User: The target is a U1-type domain-containing protein from Latimeria chalumnae: PSKKISSISARGRCAQYPKNIFHESGGFLFCSTCNVPVDYSRKASCDKHLETASHKRKAEALQSEKGREQKVQKTVSELFELTEVFCAANLPLKTLDNVTLKEYLECNLKNVGIIPSLSHLRQFYLPRVFENHVSKMKEKLKI

The starting minibinder is: NEKPIVEMSLDELQRAYPDLFRVEGMYGEAYREFFAAWGKAKSPAERRAAIERLFENLLRYNREYLRRNQ

Computed backbone of the complex, before any changes:
């Protein structure tokens, strides 16, 4: 049986958890992951919901999506840096046509994946490398 | 607080932004010209002109690199 009927509100219970675990709407407490109401009168009920297989499956799917987004960001960042290095060293991007060099870089750069075509590097990465260098210099020189 | 960059001597610039003095490769000549102009400049206006020339040279070298990679 209930040991003590809490005077706590749904908003009060929500505040006891990290951001984005639960949310309050219309006096009800909702799980932000599962989008279902949860019994806010008992903390144990809230904690039990978070431990259900259904909740964990949905939460893990959200984390996997965030992980994929972070992985794409790291790959873009690594390819940006690779292009930047070639510019800084005044090396032609055509050098990446050498299979031995390309395979070495793909094996040894952590997040580069498969290095894209020269056309893609020229059209997507190179303009961003140019813009980034100019923008950084403008910021340093306060223009 | 920070001093306006156009009021900095070349030595002050080097102490504040040492990485600029290590630029090599594609842009190296543009930066060497920029530092030479900065050292000769006698006014903030001349230093501002050196900055404008630097950016013109950066854009020129960008176009040159792009041309070589066709």
């Amino acid at each position: 049986p209930s040991k003590k009927i809490s005077s706590i509100s749904a908003r009060g219970r929500c505040a006891q958890y990290p951001k984005n675990i639960f949310h309050e709407s219309g006096g009800f407490l909702f799980c932000s992951t599962c989008n279902v109401p949860v019994d806010y009168s008992r903390k144990a009920s809230c904690d039990k919901h978070l431990e259900t297989a259904s909740h964990k499956r949905k939460a893990e799917a959200l984390q996997s999506e965030k992980g994929r987004e972070q992985k794409v960001q790291k790959t873009v960042s690594e390819l940006f840096e690779l292009t930047e290095v070639f510019c800084a060293a005044n090396l032609p991007l055509k050098t990446l046509d050498n299979v031995t060099l390309k395979e070495y870089l793909e094996c040894n750069l952590k997040n580069v994946g498969i290095i894209p075509s020269l056309s893609h590097l020229r059209q997507f990465y190179l303009p961003r490398v140019f813009e980034n260098h100019v923008s950084k210099m403008k910021e340093k020189l306060k223009i | 607080n920070e001093k306006p960059i156009v009021e900095m001597s070349l030595d002050e610039l080097q102490r504040a932004y040492p990485d600029l003095f290590r630029v090599e490769g594609m842009y190296g000549e543009a930066y060497r010209e920029f530092f030479a102009a900065w050292g000769k400049a006698k006014s903030p206006a001349e230093r501002r002109a050196a900055i404008e020339r630097l950016f013109e040279n950066l854009l020129r070298y960008n176009r040159e690199y792009l041309r070589r990679n066709q």

How does it sit on the target?

Model: All structures and outcomes here are computed predictions, untested by experiment. The binder's fourth helix supplies most of the interface, running from I51 and F55, against target L141 and I143, to Y65 and N69, against target L93. Binder Y27 and Y31, in the third helix, meet target H133. Throughout, residues numbered up to 70 are the binder's, and higher ones the target's. Each mutant is built on and compared with the template, the best design so far.

User: Y27 rests on H133, and R68 hydrogen-bonds to N90. Does Y27S/R68E hurt predicted binding?

Model: Yes, it is predicted to hurt badly. The mutant cannot be placed reliably, so its contacts cannot show which substitution is responsible.

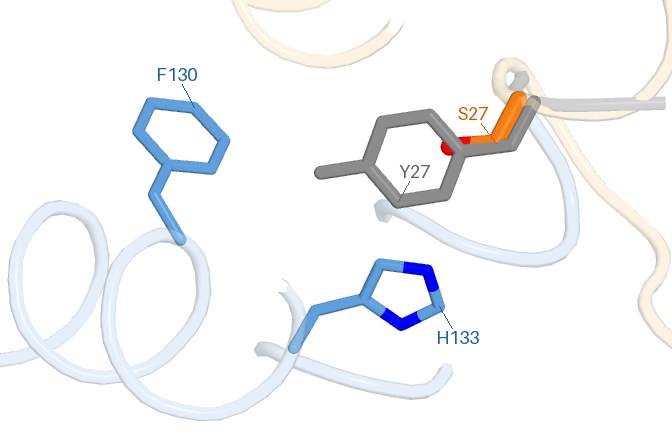
Y27S is overlaid on the earlier pose near target F130 and H133, with the old side chain gray, the new orange and target residues blue. Only one of the repeated predictions is pictured each time, with dashes for its possible hydrogen bonds; a bond that most other predictions lack is treated as absent in the text.

User: Y31 hydrogen-bonds to H133 and lies against it and M137. My budget only covers predicted improvements. Does Y31V qualify?

Model: It doesn't; predicted binding goes down. Valine only grazes M137. Y27 picks up a hydrogen bond to H133, but that apparently cannot replace the missing ring.

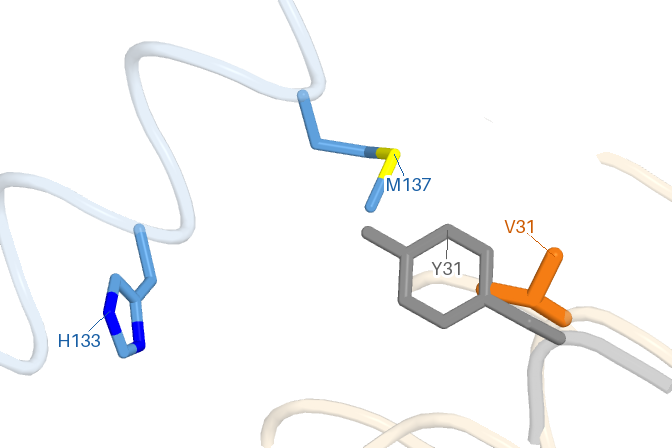
Y31V is shown with target H133 and M137.

User: N62, in the fourth helix, touches F130. Claim: N62Y is a better predicted binder than the template. Agree or disagree?

Model: Agree, it is predicted to bind better and becomes the template. Tyrosine reaches both L126 and F130, probably covering this nonpolar patch better than a small amide. Binder G25 and M26 also gain backbone hydrogen bonds to A88 and C87, respectively.

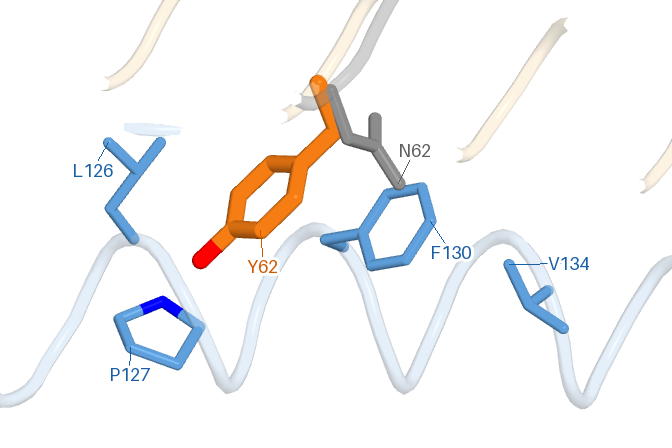
N62Y is shown with target L126, P127, F130 and V134.

User: G25 makes that backbone bond to A88 from a loop. Does G25I hurt?

Model: No, predicted binding is essentially unchanged. Isoleucine finds no lasting contact, but Y27 takes over the backbone bond, which may compensate. The template keeps glycine.

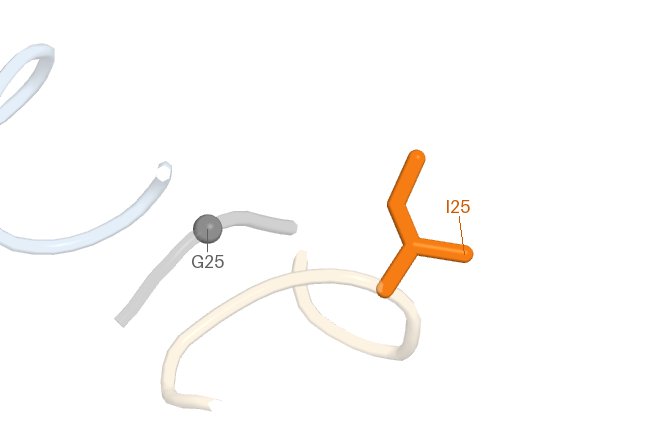
G25I is shown with the old binder overlaid on the new pose.

User: Loop residue E24 brushes A88, and I51 sits against L141. Does E24F/I51F earn a place in my budget?

Model: It doesn't; predicted binding falls sharply. F24 meets A88 and H133, and F51 meets L141 and I143, while F55 loses I143 and L58 loses F130. The added rings may disturb existing packing, though neither can be blamed alone.

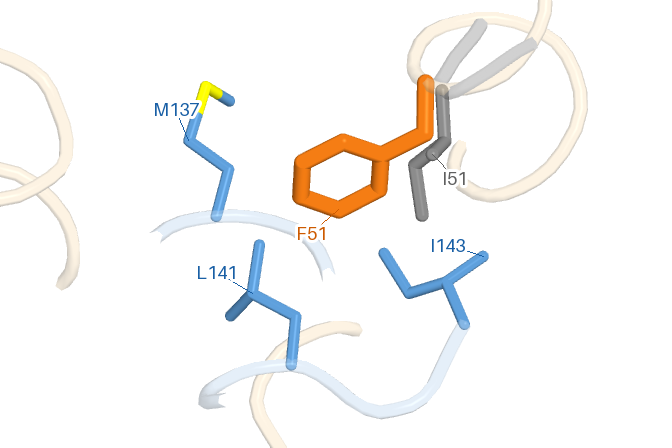
I51F is shown with target M137, L141 and I143.

User: I5, in a loop, touches L141. Claim: I5S beats the template. Agree?

Model: Disagree; predicted binding is about equal, so I5 stays. Serine still touches L141 and hydrogen-bonds to its backbone, suggesting that this position does not require a hydrophobic side chain.

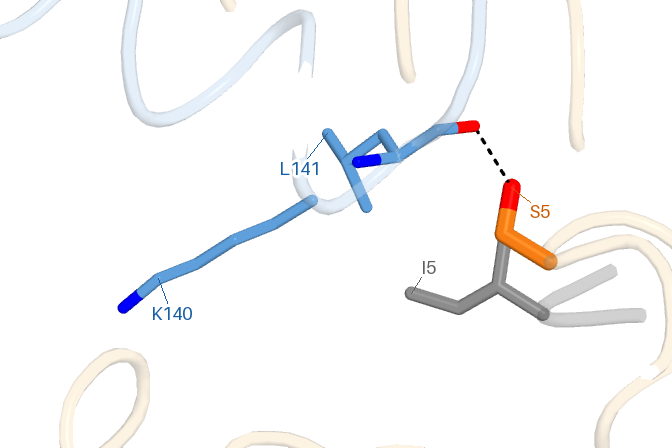
I5S is shown with target K140 and L141.

User: I51 contacts L141, while F55 nestles among V134, M137, K138, L141 and I143. Does I51Y/F55R hurt?

Model: No, modelled binding hardly changes, and the template stands. Arginine gives up that packing and puts a positive charge near the positive K138. However, Y51 covers M137, L141 and I143, possibly offsetting the loss.

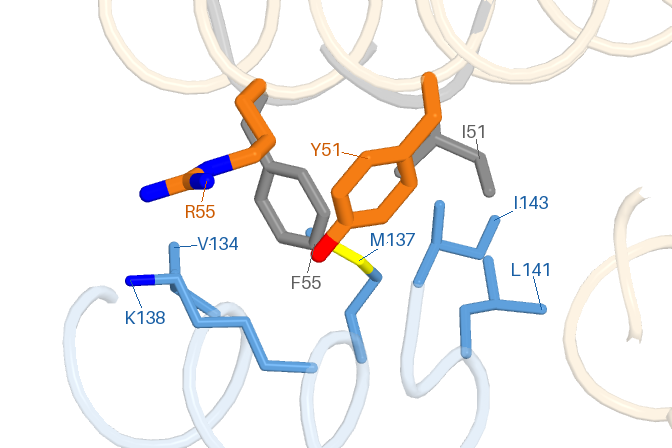
I51Y/F55R is shown with target V134, M137, K138, L141 and I143.

User: In the fourth helix, L54 skims M137 and L141, and Y62 lies on L126 and F130. Is L54Y/Y62F worth funding?

Model: It isn't; predicted binding drops steeply. Y54 rests on M137, F62 keeps both partners, and Y65 loses its packing against L91. These modest changes do not explain so large a drop, and neither substitution is tested alone.

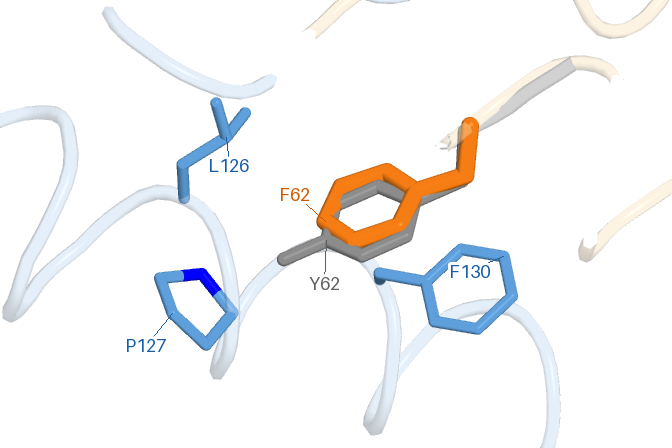
Y62F is shown with target L126, P127 and F130.

User: Y27 now lies against both F130 and H133. Claim: Y27Q improves on the template. Agree?

Model: Disagree; it is predicted to bind far worse. Glutamine only brushes C87, A88 and H133, and the backbone bonds from G25 and M26 disappear. The ring probably both covers target surface and steadies the neighboring loop.

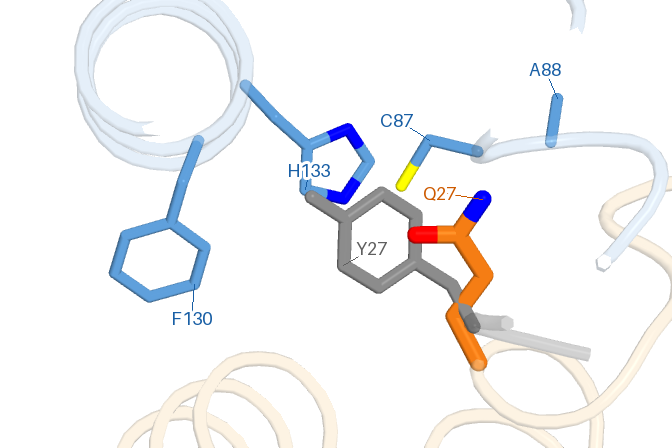
Y27Q is shown with target C87, A88, F130 and H133.

User: M26 touches C87 and bonds to its backbone, and L59, in the fourth helix, touches F130. Does M26F/L59P hurt?

Model: No, computed binding stays about level, and the template is kept. Both new residues preserve those contacts. Proline usually strains a helix, but this pair shows no clear net cost.

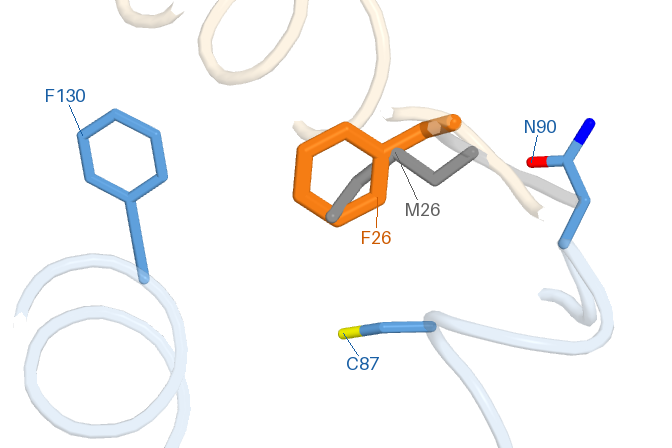
M26F is shown with target C87, N90 and F130.

User: I5 touches L141, and F55 spans the patch from V134 to I143. Does I5Y/F55Y qualify for my budget?

Model: It doesn't; predicted binding is much weaker. Y5 keeps L141, but Y55 has no stable contact. A hydroxyl may be unwelcome in that largely nonpolar patch, although I5Y could also contribute.

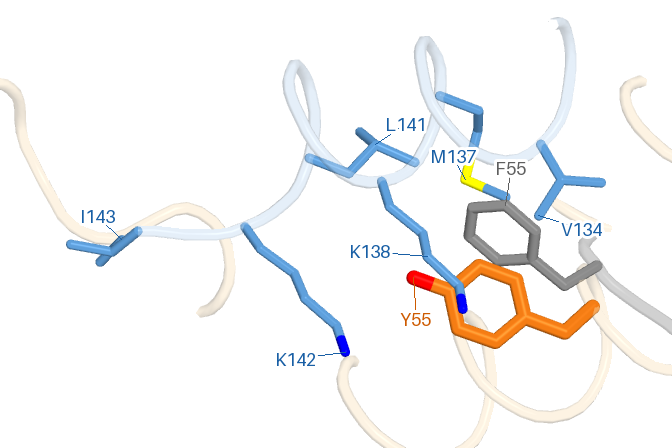
F55Y is shown with target V134, M137, K138, L141, K142 and I143.

User: L58, in the fourth helix, sits against F130 and H133. Claim: L58W outperforms the template. Agree?

Model: Disagree; expected binding is far worse. No dependable pose emerges. Tryptophan may simply be too bulky for this central position.

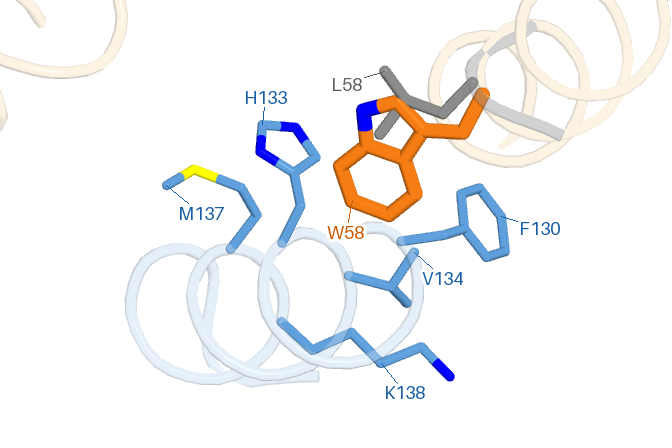
L58W is shown with target F130, H133, V134, M137 and K138.

User: Back to Y31, with its hydrogen bond to H133 and its ring against H133 and M137. Does Y31S hurt?

Model: Yes, it weakens predicted binding. Serine makes no persistent contact. Since both valine and serine fall short, tyrosine's reach probably matters, and a hydroxyl on a short side chain cannot stand in.

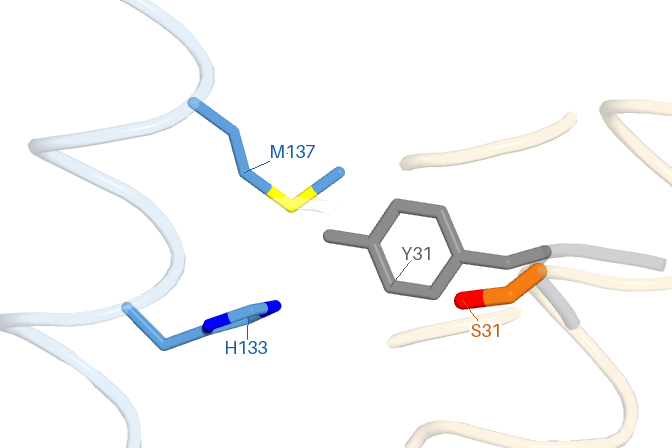
Y31S is shown with target H133 and M137.

User: Y65 contacts C87, L91, L93 and L126, and hydrogen-bonds to the L91 backbone. Does Y65G merit funding?

Model: It doesn't; predicted binding declines. Glycine holds none of those contacts, and R68 loses its bond to N90. Removing the ring likely loosens this end of the helix.

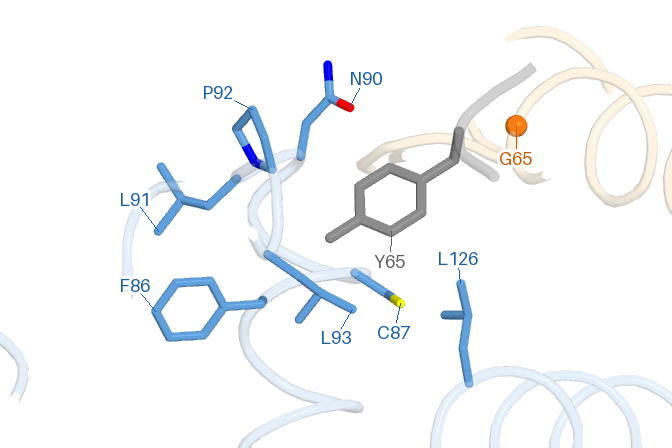
Y65G is shown with target residues including C87, L91, L93 and L126.

User: E24 grazes A88, and L66, in the fourth helix, leans on R122. Claim: E24S/L66D beats the template. Agree?

Model: Agree, it is predicted to bind better, and both substitutions enter the template. D66 forms a salt bridge with R122 and touches L126, while S24 still only grazes A88. Charge pairing is a plausible reason, though the two effects are not separated.

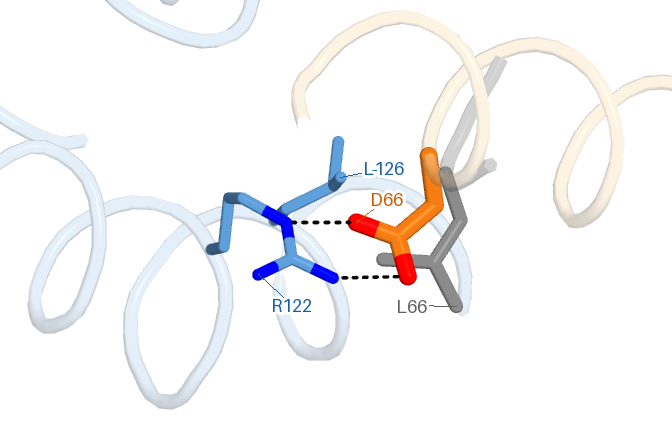
L66D is shown with target R122 and L126.

User: F55 still fills its patch around M137, and Y62 now covers L126, P127 and F130. Does F55L/Y62E hurt?

Model: Yes, predicted binding suffers greatly, and the mutant has no trustworthy placement. Losing two rings and putting a charge against nonpolar surface could each contribute.

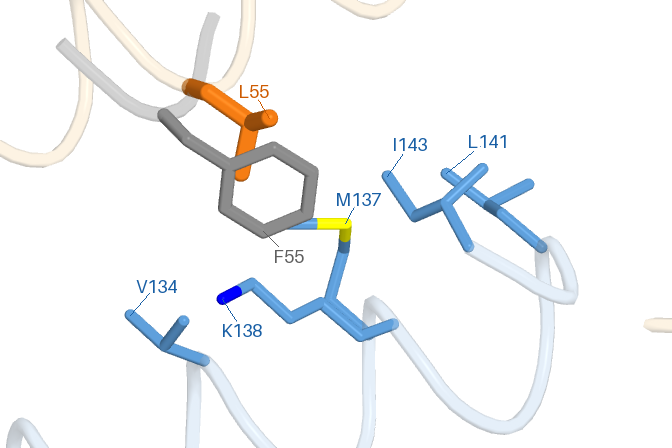
F55L is shown with target V134, M137, K138, L141 and I143.

User: Loop residue Y17 lightly touches K140 and K142, and M26 holds C87 through packing and a backbone bond. Does Y17E/M26V qualify for my budget?

Model: It qualifies; predicted binding goes up, and both are carried forward. E17 lies against K140 and forms a salt bridge with it, while V26 retains both interactions with C87. The new charge pair may explain the gain, but valine could share the credit.

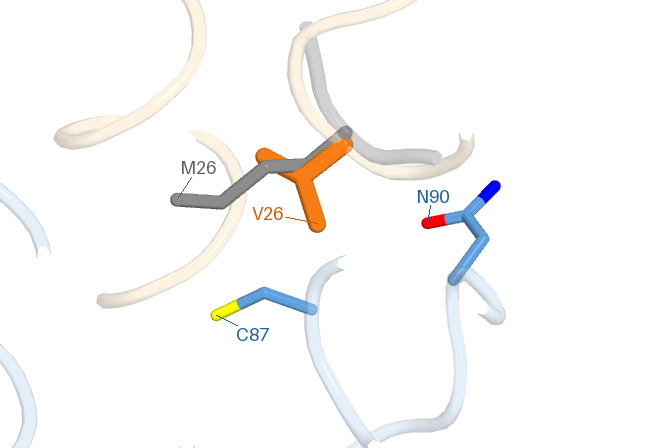
M26V is shown with target C87 and N90.

User: Which design is best overall?

Model: The one carrying Y17E/E24S/M26V/N62Y/L66D, which has a confidently modelled interface and is predicted to bind far better than the start: NEKPIVEMSLDELQRAEPDLFRVSGVYGEAYREFFAAWGKAKSPAERRAAIERLFENLLRYYREYDRRNQ

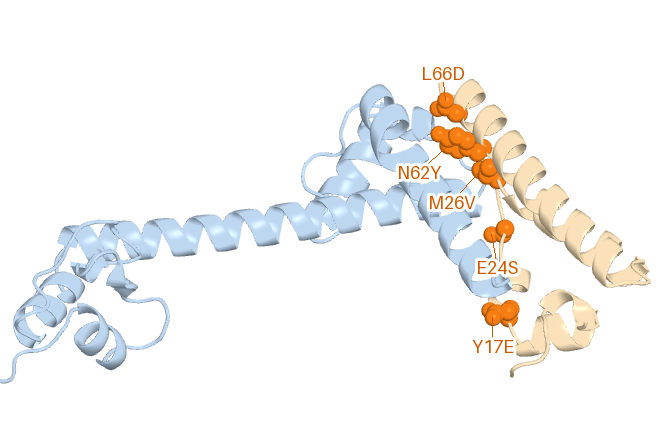
The final complex has the target in pale blue, the binder in pale orange and side chains that differ from the start as orange spheres.

User: What does this target want from a binder?

Model: The predictions favor an aromatic and hydrophobic core: Y27 on F130, Y31 on H133 and M137, F55 between V134 and I143, Y62 across L126, P127 and F130, and Y65 against C87 and the loop around P92. Leucine suits position 58. At the edges, they favor designs with acidic residues at 17 and 66, facing K140 and R122, though each comes with a second substitution. The binder loop at 25 and 26 bonds to the target through its backbone and tolerates different side chains.

They argue against shrinking the tyrosines at 27, 31 or 65, or putting tryptophan at 58. Extra bulk at 51, 54 or 55 calls for caution: paired substitutions there mostly fare far worse, and I51Y/F55R only breaks even.